The target is a YqaJ viral recombinase domain-containing protein from unclassified Acidithiobacillales.

Target sequence: MDCRIIPVEQGSDEWLDLRRNRITCSRLADVMAKPNTKRYQEYQREKVKEMLGHHHVDKNPEWARHGREHEPRAIGAYEWRYELDVAHDVFLISDKYDWLGGSPDILHLPKYDEGGEIKCRALYKNYKRYRDLAERFRGTTKACPAENRHQVQGHMMLTGFQRWGFINYYIGSNLEGGVAQKLHRVWIPRDDDLIAAMEERAVEFIAECYEIAGLT

Starting minibinder: MRQFFPGVDKFSIDELEEILPGLEEVKAALKSIFDNTNFTSEDDLTNIIQLGVKYRRMGNVAKEVIEEKKAQ

Backbone model:
Amino acid sequence: MDCRIIPVEQGSDEWLDLRRNRITCSRLADVMAKPNTKRYQEYQREKVKEMLGHHHVDKNPEWARHGREHEPRAIGAYEWRYELDVAHDVFLISDKYDWLGGSPDILHLPKYDEGGEIKCRALYKNYKRYRDLAERFRGTTKACPAENRHQVQGHMMLTGFQRWGFINYYIGSNLEGGVAQKLHRVWIPRDDDLIAAMEERAVEFIAECYEIAGLT
Amino acid sequence: MRQFFPGVDKFSIDELEEILPGLEEVKAALKSIFDNTNFTSEDDLTNIIQLGVKYRRMGNVAKEVIEEKKAQ
């Protein structure tokens, strides 16, 4: 792995501190946006404020907390289905760039040679839609939804891995009064061209933030 | 990993090899329950999965310790 692993509960104060002054994989789509867009400028302001010592702006949405509430069930289902153990509640810091990190949902144990992103879908129709998308584009980068591609490739950039699991999970009541649980995994291949572009843009982005903060 | 089978190091190879089939039988029974039950509670479904993972982890630790003791 091209990074170091730090055990930390996702959502804890320690986890928030590890994310301070770092570009994280979940925000790489913002880094890759055009500089005149709101999403780019908001993320830039967040990092500059952190560099200036201001309190972290917790705009982390309620959907992220919702995913964390259901994630333990999804992890258990994953470990059971595939007969393996995973590391979770970890933060990754790039060995090359101390300002680059990520929070993978899972890493496969004991080899730490594969990882995955878990999406807990609140609605069965959304689970089915993303499963069907993944199967239609199986074996290509398009099997990952567009909104998650930068994050998934970002984790492969951090780890050096050649593929990343994209996992859809659903649990809920069915029409017959029972419980339906669904789990689907697709392997997303590494995209070296996108990773190179993200790395280059992230170097520029963090340098711009330091310049704005007056730290260069 | 030892945390998933506390005290495992105190067992001999022969004792662990005697225990392993029982762990595998419990794991198999839990899988059968999971595969063949129409669950009406999300918690009951989750509990079966958690027990299954627990027994798989215990079995894996036992196997690992057997191999370590054989290598000594």

All structures and binding effects here are computed predictions, not measurements.

## Mutant 1

Do L30F, L45Y and R56Y undermine what the starting design, our first template, already does well?

Result: Yes, predicted binding falls sharply. In the template's second helix, Leu45 rests against target Gln181, while Arg56 pairs with target Asp85 and hydrogen-bonds to nearby backbone. Leu30, in the first helix, only grazes target Trp80. The mutant cannot be placed reliably, so contacts cannot identify a culprit.

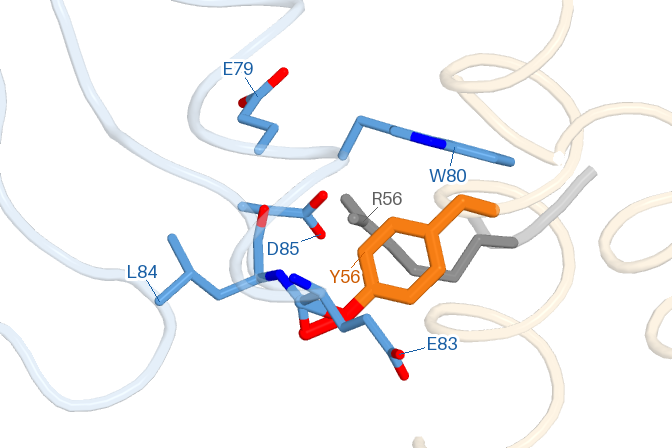
R56Y near target Glu79, Trp80, Glu83, Leu84 and Asp85, with the old side chain gray, the new one orange and target residues blue. The close-ups each come from a single predicted structure, whose polar contacts are dashed; the text goes by what most predictions agree on, which may be fewer bonds.

## Mutant 2

What is the effect of E42H, I49A and V53A?

Result: Very unfavourable: predicted binding suffers badly. Binder Glu42 forms a salt bridge with target Arg73, Ile49 covers target Gly76, Ala77 and Trp80, and Val53 also meets Trp80. Losing that charge and nonpolar bulk together may be too costly, but no dependable complex emerges to check.

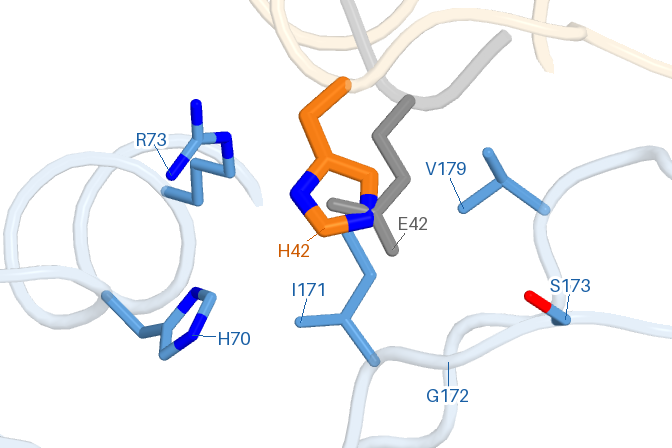
E42H near target Arg73, Ile171 and Val179.

## Mutant 3

Is the interaction likely to be reinforced by F34M, E42K and R56Y?

Result: No, it is likely left as is. Binder Met34 inherits the contact with target Trp80. Lys42 and Tyr56 give up salt bridges but stay against target Ile171 and Val179, and Glu83 and Leu84, respectively. Those charge pairs therefore seem dispensable. The template stays.

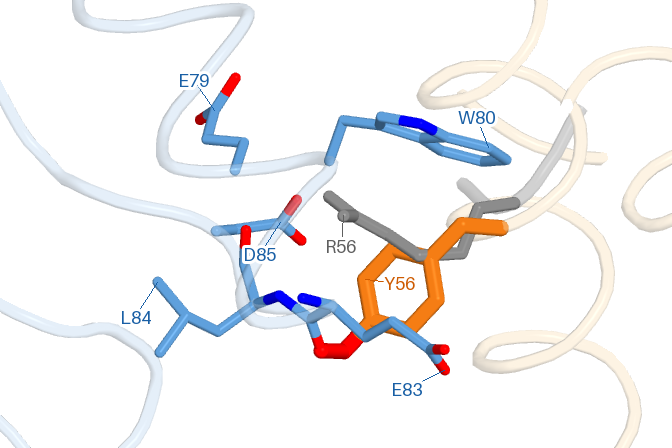
R56Y near target Glu83, Leu84 and Asp85.

## Mutant 4

Would G52L hurt how this binder sticks to the target?

Result: No, it is predicted to help greatly. Binder Gly52, in the second helix, hardly reaches target Trp80, whereas leucine lies against it. Covering the indole ring probably supplies the gain, and leucine also suits a helix better than glycine. Some contacts elsewhere lapse, including binder Phe34 with Trp80. This mutant becomes the template.

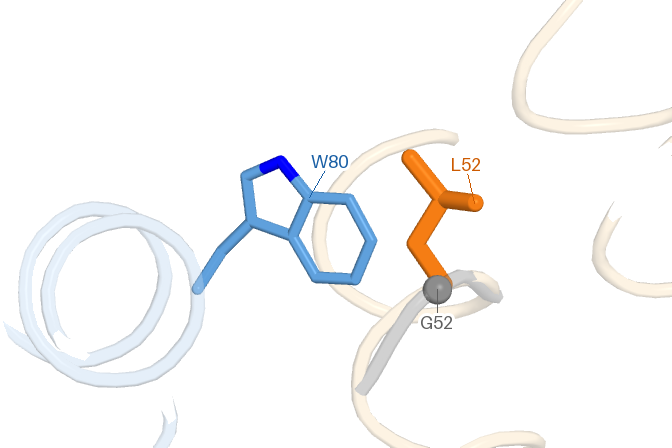
G52L beside target Trp80.

## Mutant 5

Would ordering L45K, I49T, L52W and R56Y give me a better binder?

Result: No, a much worse one is predicted. Binder Leu45 and Ile49, which touch target Val179 and Trp80 respectively, become more polar, while positions 52 and 56 receive large rings. Lost nonpolar contact or crowding could be responsible, but the modelled arrangement is too uncertain to say.

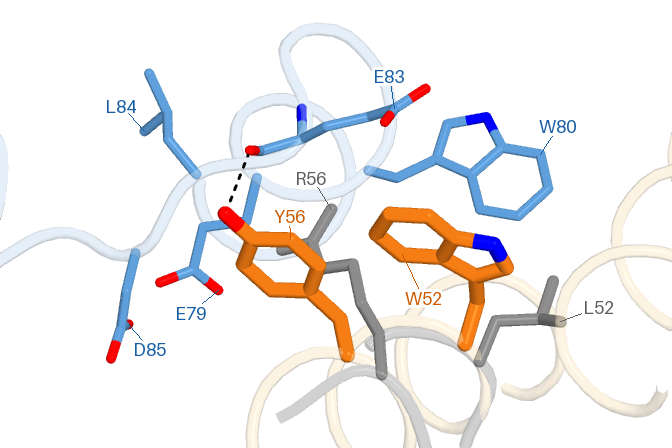
R56Y and L52W near target Trp80, Glu83 and Asp85.

## Mutant 6

Do F34L, N38D, F39W and L52M leave binding intact?

Result: No, they severely impair predicted binding. In the binder's loop, Asp38 loses the faint contacts of Asn38, while Trp39 keeps the backbone hydrogen bond to target Val179. Met52 still meets target Trp80, but binder Leu45 and Ile49 lose touch with target Gln181 and Gly76. No single replacement can be blamed.

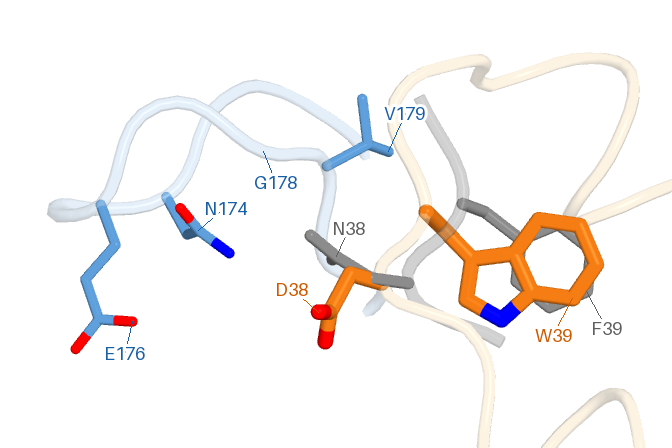
F39W and N38D near target Asn174, Glu176, Gly178 and Val179.

## Mutant 7

Do K31Q, F39W, S41K and E42D undermine the template's strengths?

Result: Yes, predicted binding drops steeply. Binder Gln31 only brushes target Trp80, which Lys31 lay against. The shorter Asp42 loses both the salt bridge to target Arg73 and the contact with Val179. Reduced reach may matter, though the other replacements could contribute.

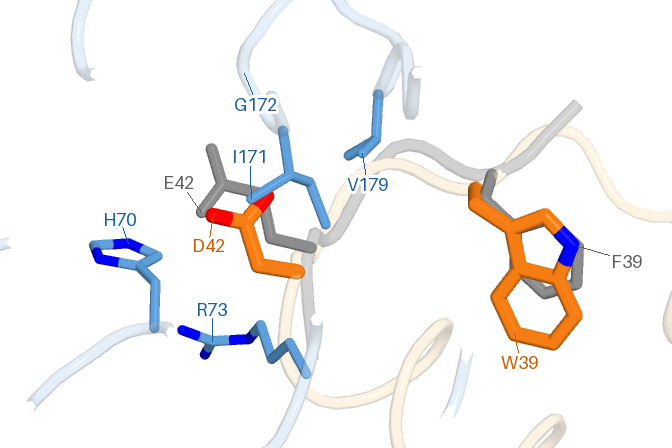
E42D and F39W near target Arg73, Ile171 and Val179.

## Mutant 8

How would you characterise the effect of E18K, E42I and T46H?

Result: Favourable: predicted binding improves. Binder Ile42 gives up the salt bridge but nestles against target Arg73, Ile171 and Val179, a patch that plausibly suits a nonpolar side chain. His46 touches Arg73 as threonine did, and position 18 stays off the interface. Credit cannot be divided, and all three replacements enter the template.

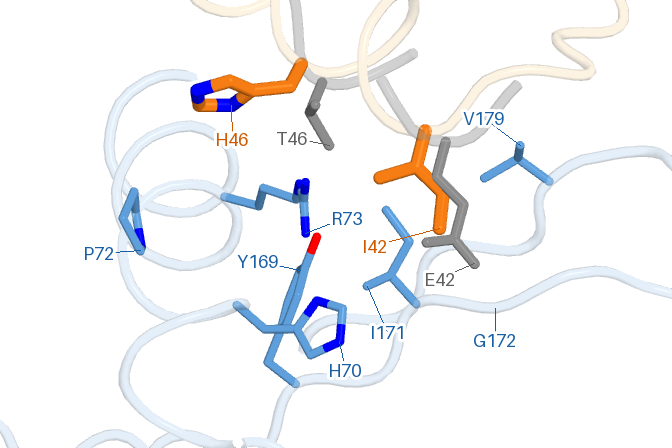
E42I and T46H near target Arg73, Ile171 and Val179.

## Mutant 9

Is K31F likely to reinforce the interaction?

Result: No, it likely weakens it. Phenylalanine at this first-helix position touches target Trp80 just as lysine does, but binder Phe34 loses its contact there. The rigid ring may compete with its neighbour where a flexible lysine fits alongside.

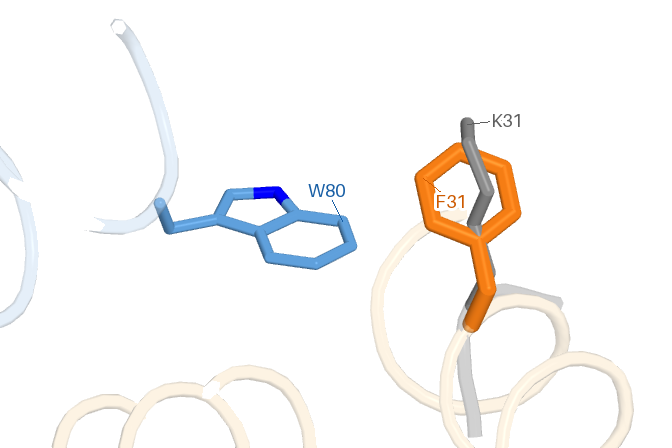
K31F beside target Trp80.

## Mutant 10

Would R57K hurt the binder's hold?

Result: No, likely no real effect. Binder Arg57 forms salt bridges with target Glu79 and Asp85. Lysine keeps the former and still touches Asp85, so either positive side chain appears adequate. The template retains arginine.

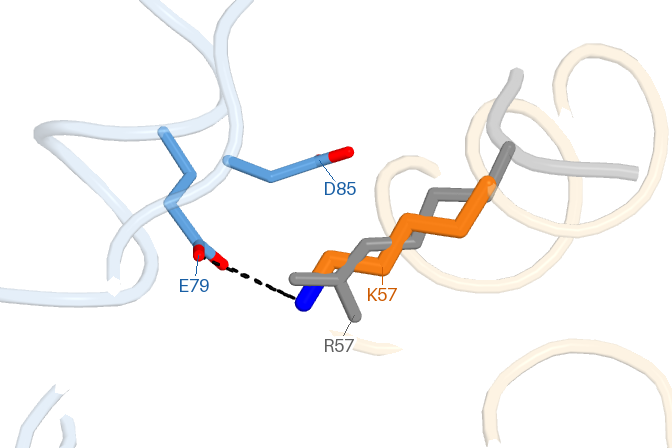
R57K near target Glu79 and Asp85.

## Mutant 11

Would ordering F4M, F39W, L52F and R56I get me a better binder?

Result: No, a worse one is expected. Binder Met4 loses the contact Phe4 makes with target Asp85, and Ile56 cannot make arginine's hydrogen bonds to target backbone. Phe52 reaches target Trp80 and Glu83, but binder Val53 parts from Trp80. Any of these changes may contribute.

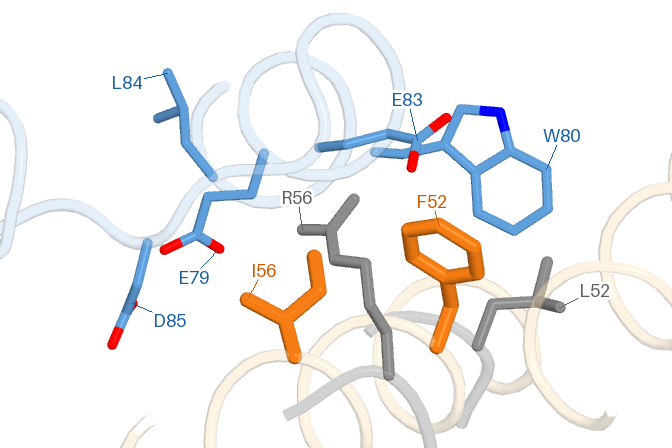
R56I and L52F near target Trp80, Glu83 and Leu84.

## Mutant 12

Do K27L, H46T, I49Q and R56V leave binding intact?

Result: Yes, and predicted binding improves. Binder Ile49 touches only target Gly76, whereas Gln49 also covers Ala77 and Trp80 and hydrogen-bonds to Trp80, Gln181 and the Arg73 backbone. The restored Thr46 hydrogen-bonds to target Arg73, Val56 keeps contact with Trp80 and Glu83, and Leu27 skims Glu83. Well-placed polar groups may explain the gain, though none is tested alone. This becomes the template.

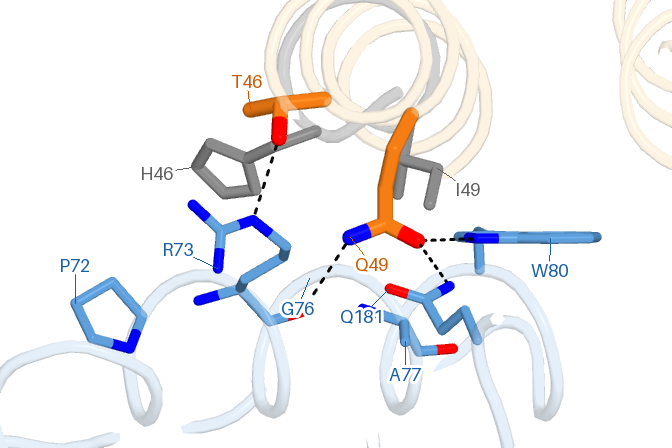
I49Q and H46T near target Arg73, Gly76, Ala77, Trp80 and Gln181.

## Mutant 13

Does F39A undermine what the template does well?

Result: Yes, predicted binding declines. The backbone hydrogen bond from this loop position to target Val179 survives, but binder Asp35 loses its salt bridge with target Arg81. The phenyl ring may help hold the loop and adjoining helix in place.

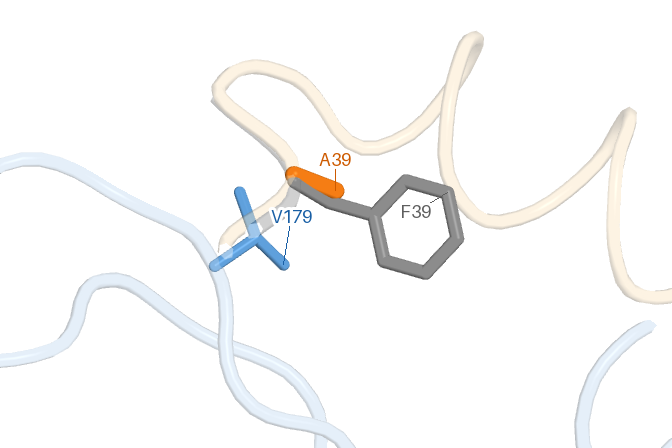
F39A beside target Val179.

## Mutant 14

What effect do L27F, F34Y, Q49I and V56R have?

Result: Neutral: predicted binding is essentially unaltered. Binder Ile49 lacks glutamine's hydrogen bonds, but Arg56 regains those to the backbone of target Glu79 and Leu84, and Phe27 and Tyr34 both meet target Trp80. Gains and losses may cancel. The template stays.

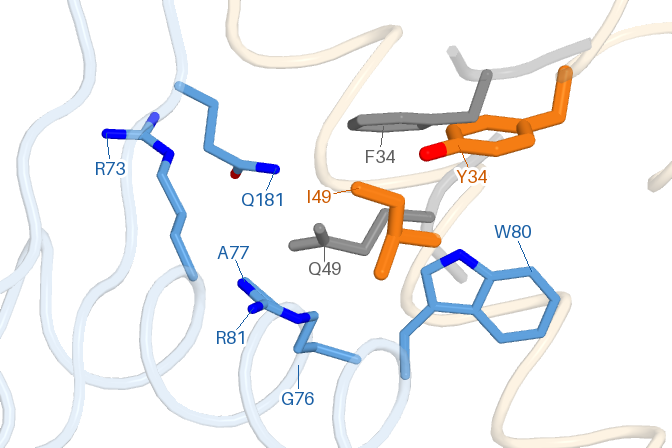
Q49I and F34Y near target Gly76, Trp80 and Gln181.

## Mutant 15

Is the interaction likely to be reinforced by L52E?

Result: No, it is likely undermined severely. Binder Glu52 still touches target Trp80 and hydrogen-bonds to it, while binder Gln49 loses its own bond to that residue. Partly burying a charge where leucine sat probably costs more than the new bond repays.

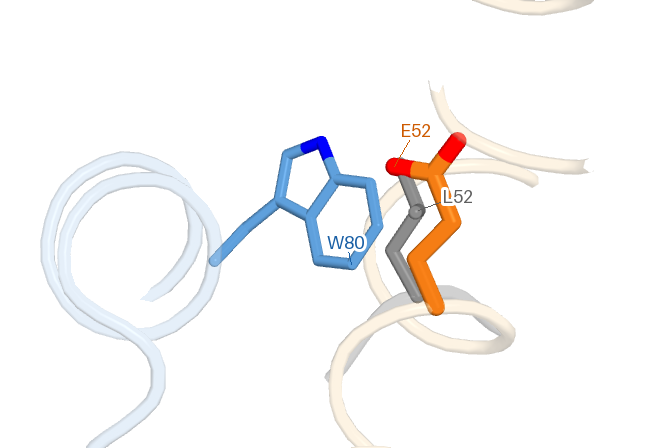
L52E beside target Trp80.

## What this target wants

The best design is mutant 12, predicted to bind far better than the start. It carries E18K, K27L, E42I, I49Q, G52L and R56V.

Final sequence: MRQFFPGVDKFSIDELEKILPGLEEVLAALKSIFDNTNFTSIDDLTNIQQLLVKYVRMGNVAKEVIEEKKAQ

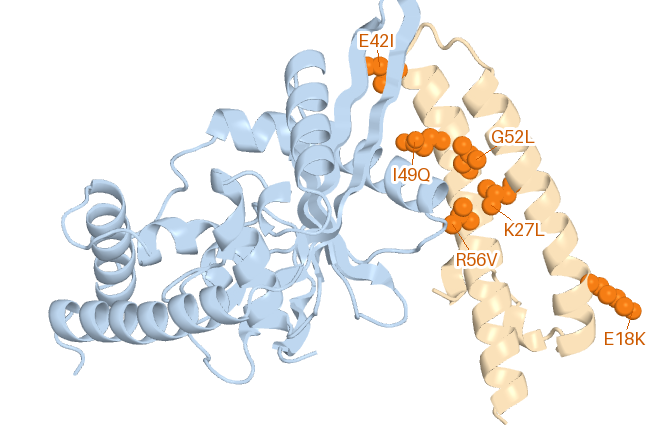
The final complex, with the target pale blue, the binder pale orange and side chains that differ from the start as orange spheres.

The predictions favor surrounding target Trp80 with binder Lys31, Phe34, Gln49, Leu52, Val53 and Val56. Leucine at 52 has the clearest support, outdoing both glycine and glutamate.

Around target Arg73, Ile171, Val179 and Gln181, they favor nonpolar Ile42 and Leu45 beside hydrogen-bonding Thr46 and Gln49, although this evidence comes from combined replacements. In the binder's loop, Phe39 is preferred to alanine even though its hydrogen bond uses the backbone. Position 56 accommodates valine or arginine in suitable combinations, and either arginine or lysine at 57 can pair with target Glu79.

The predictions argue against glutamate at binder position 52, phenylalanine at 31 and alanine at 39. Tryptophan at 39, aromatic rings at 52 and smaller side chains at 49 and 53 also warrant caution, though each appears only alongside other replacements.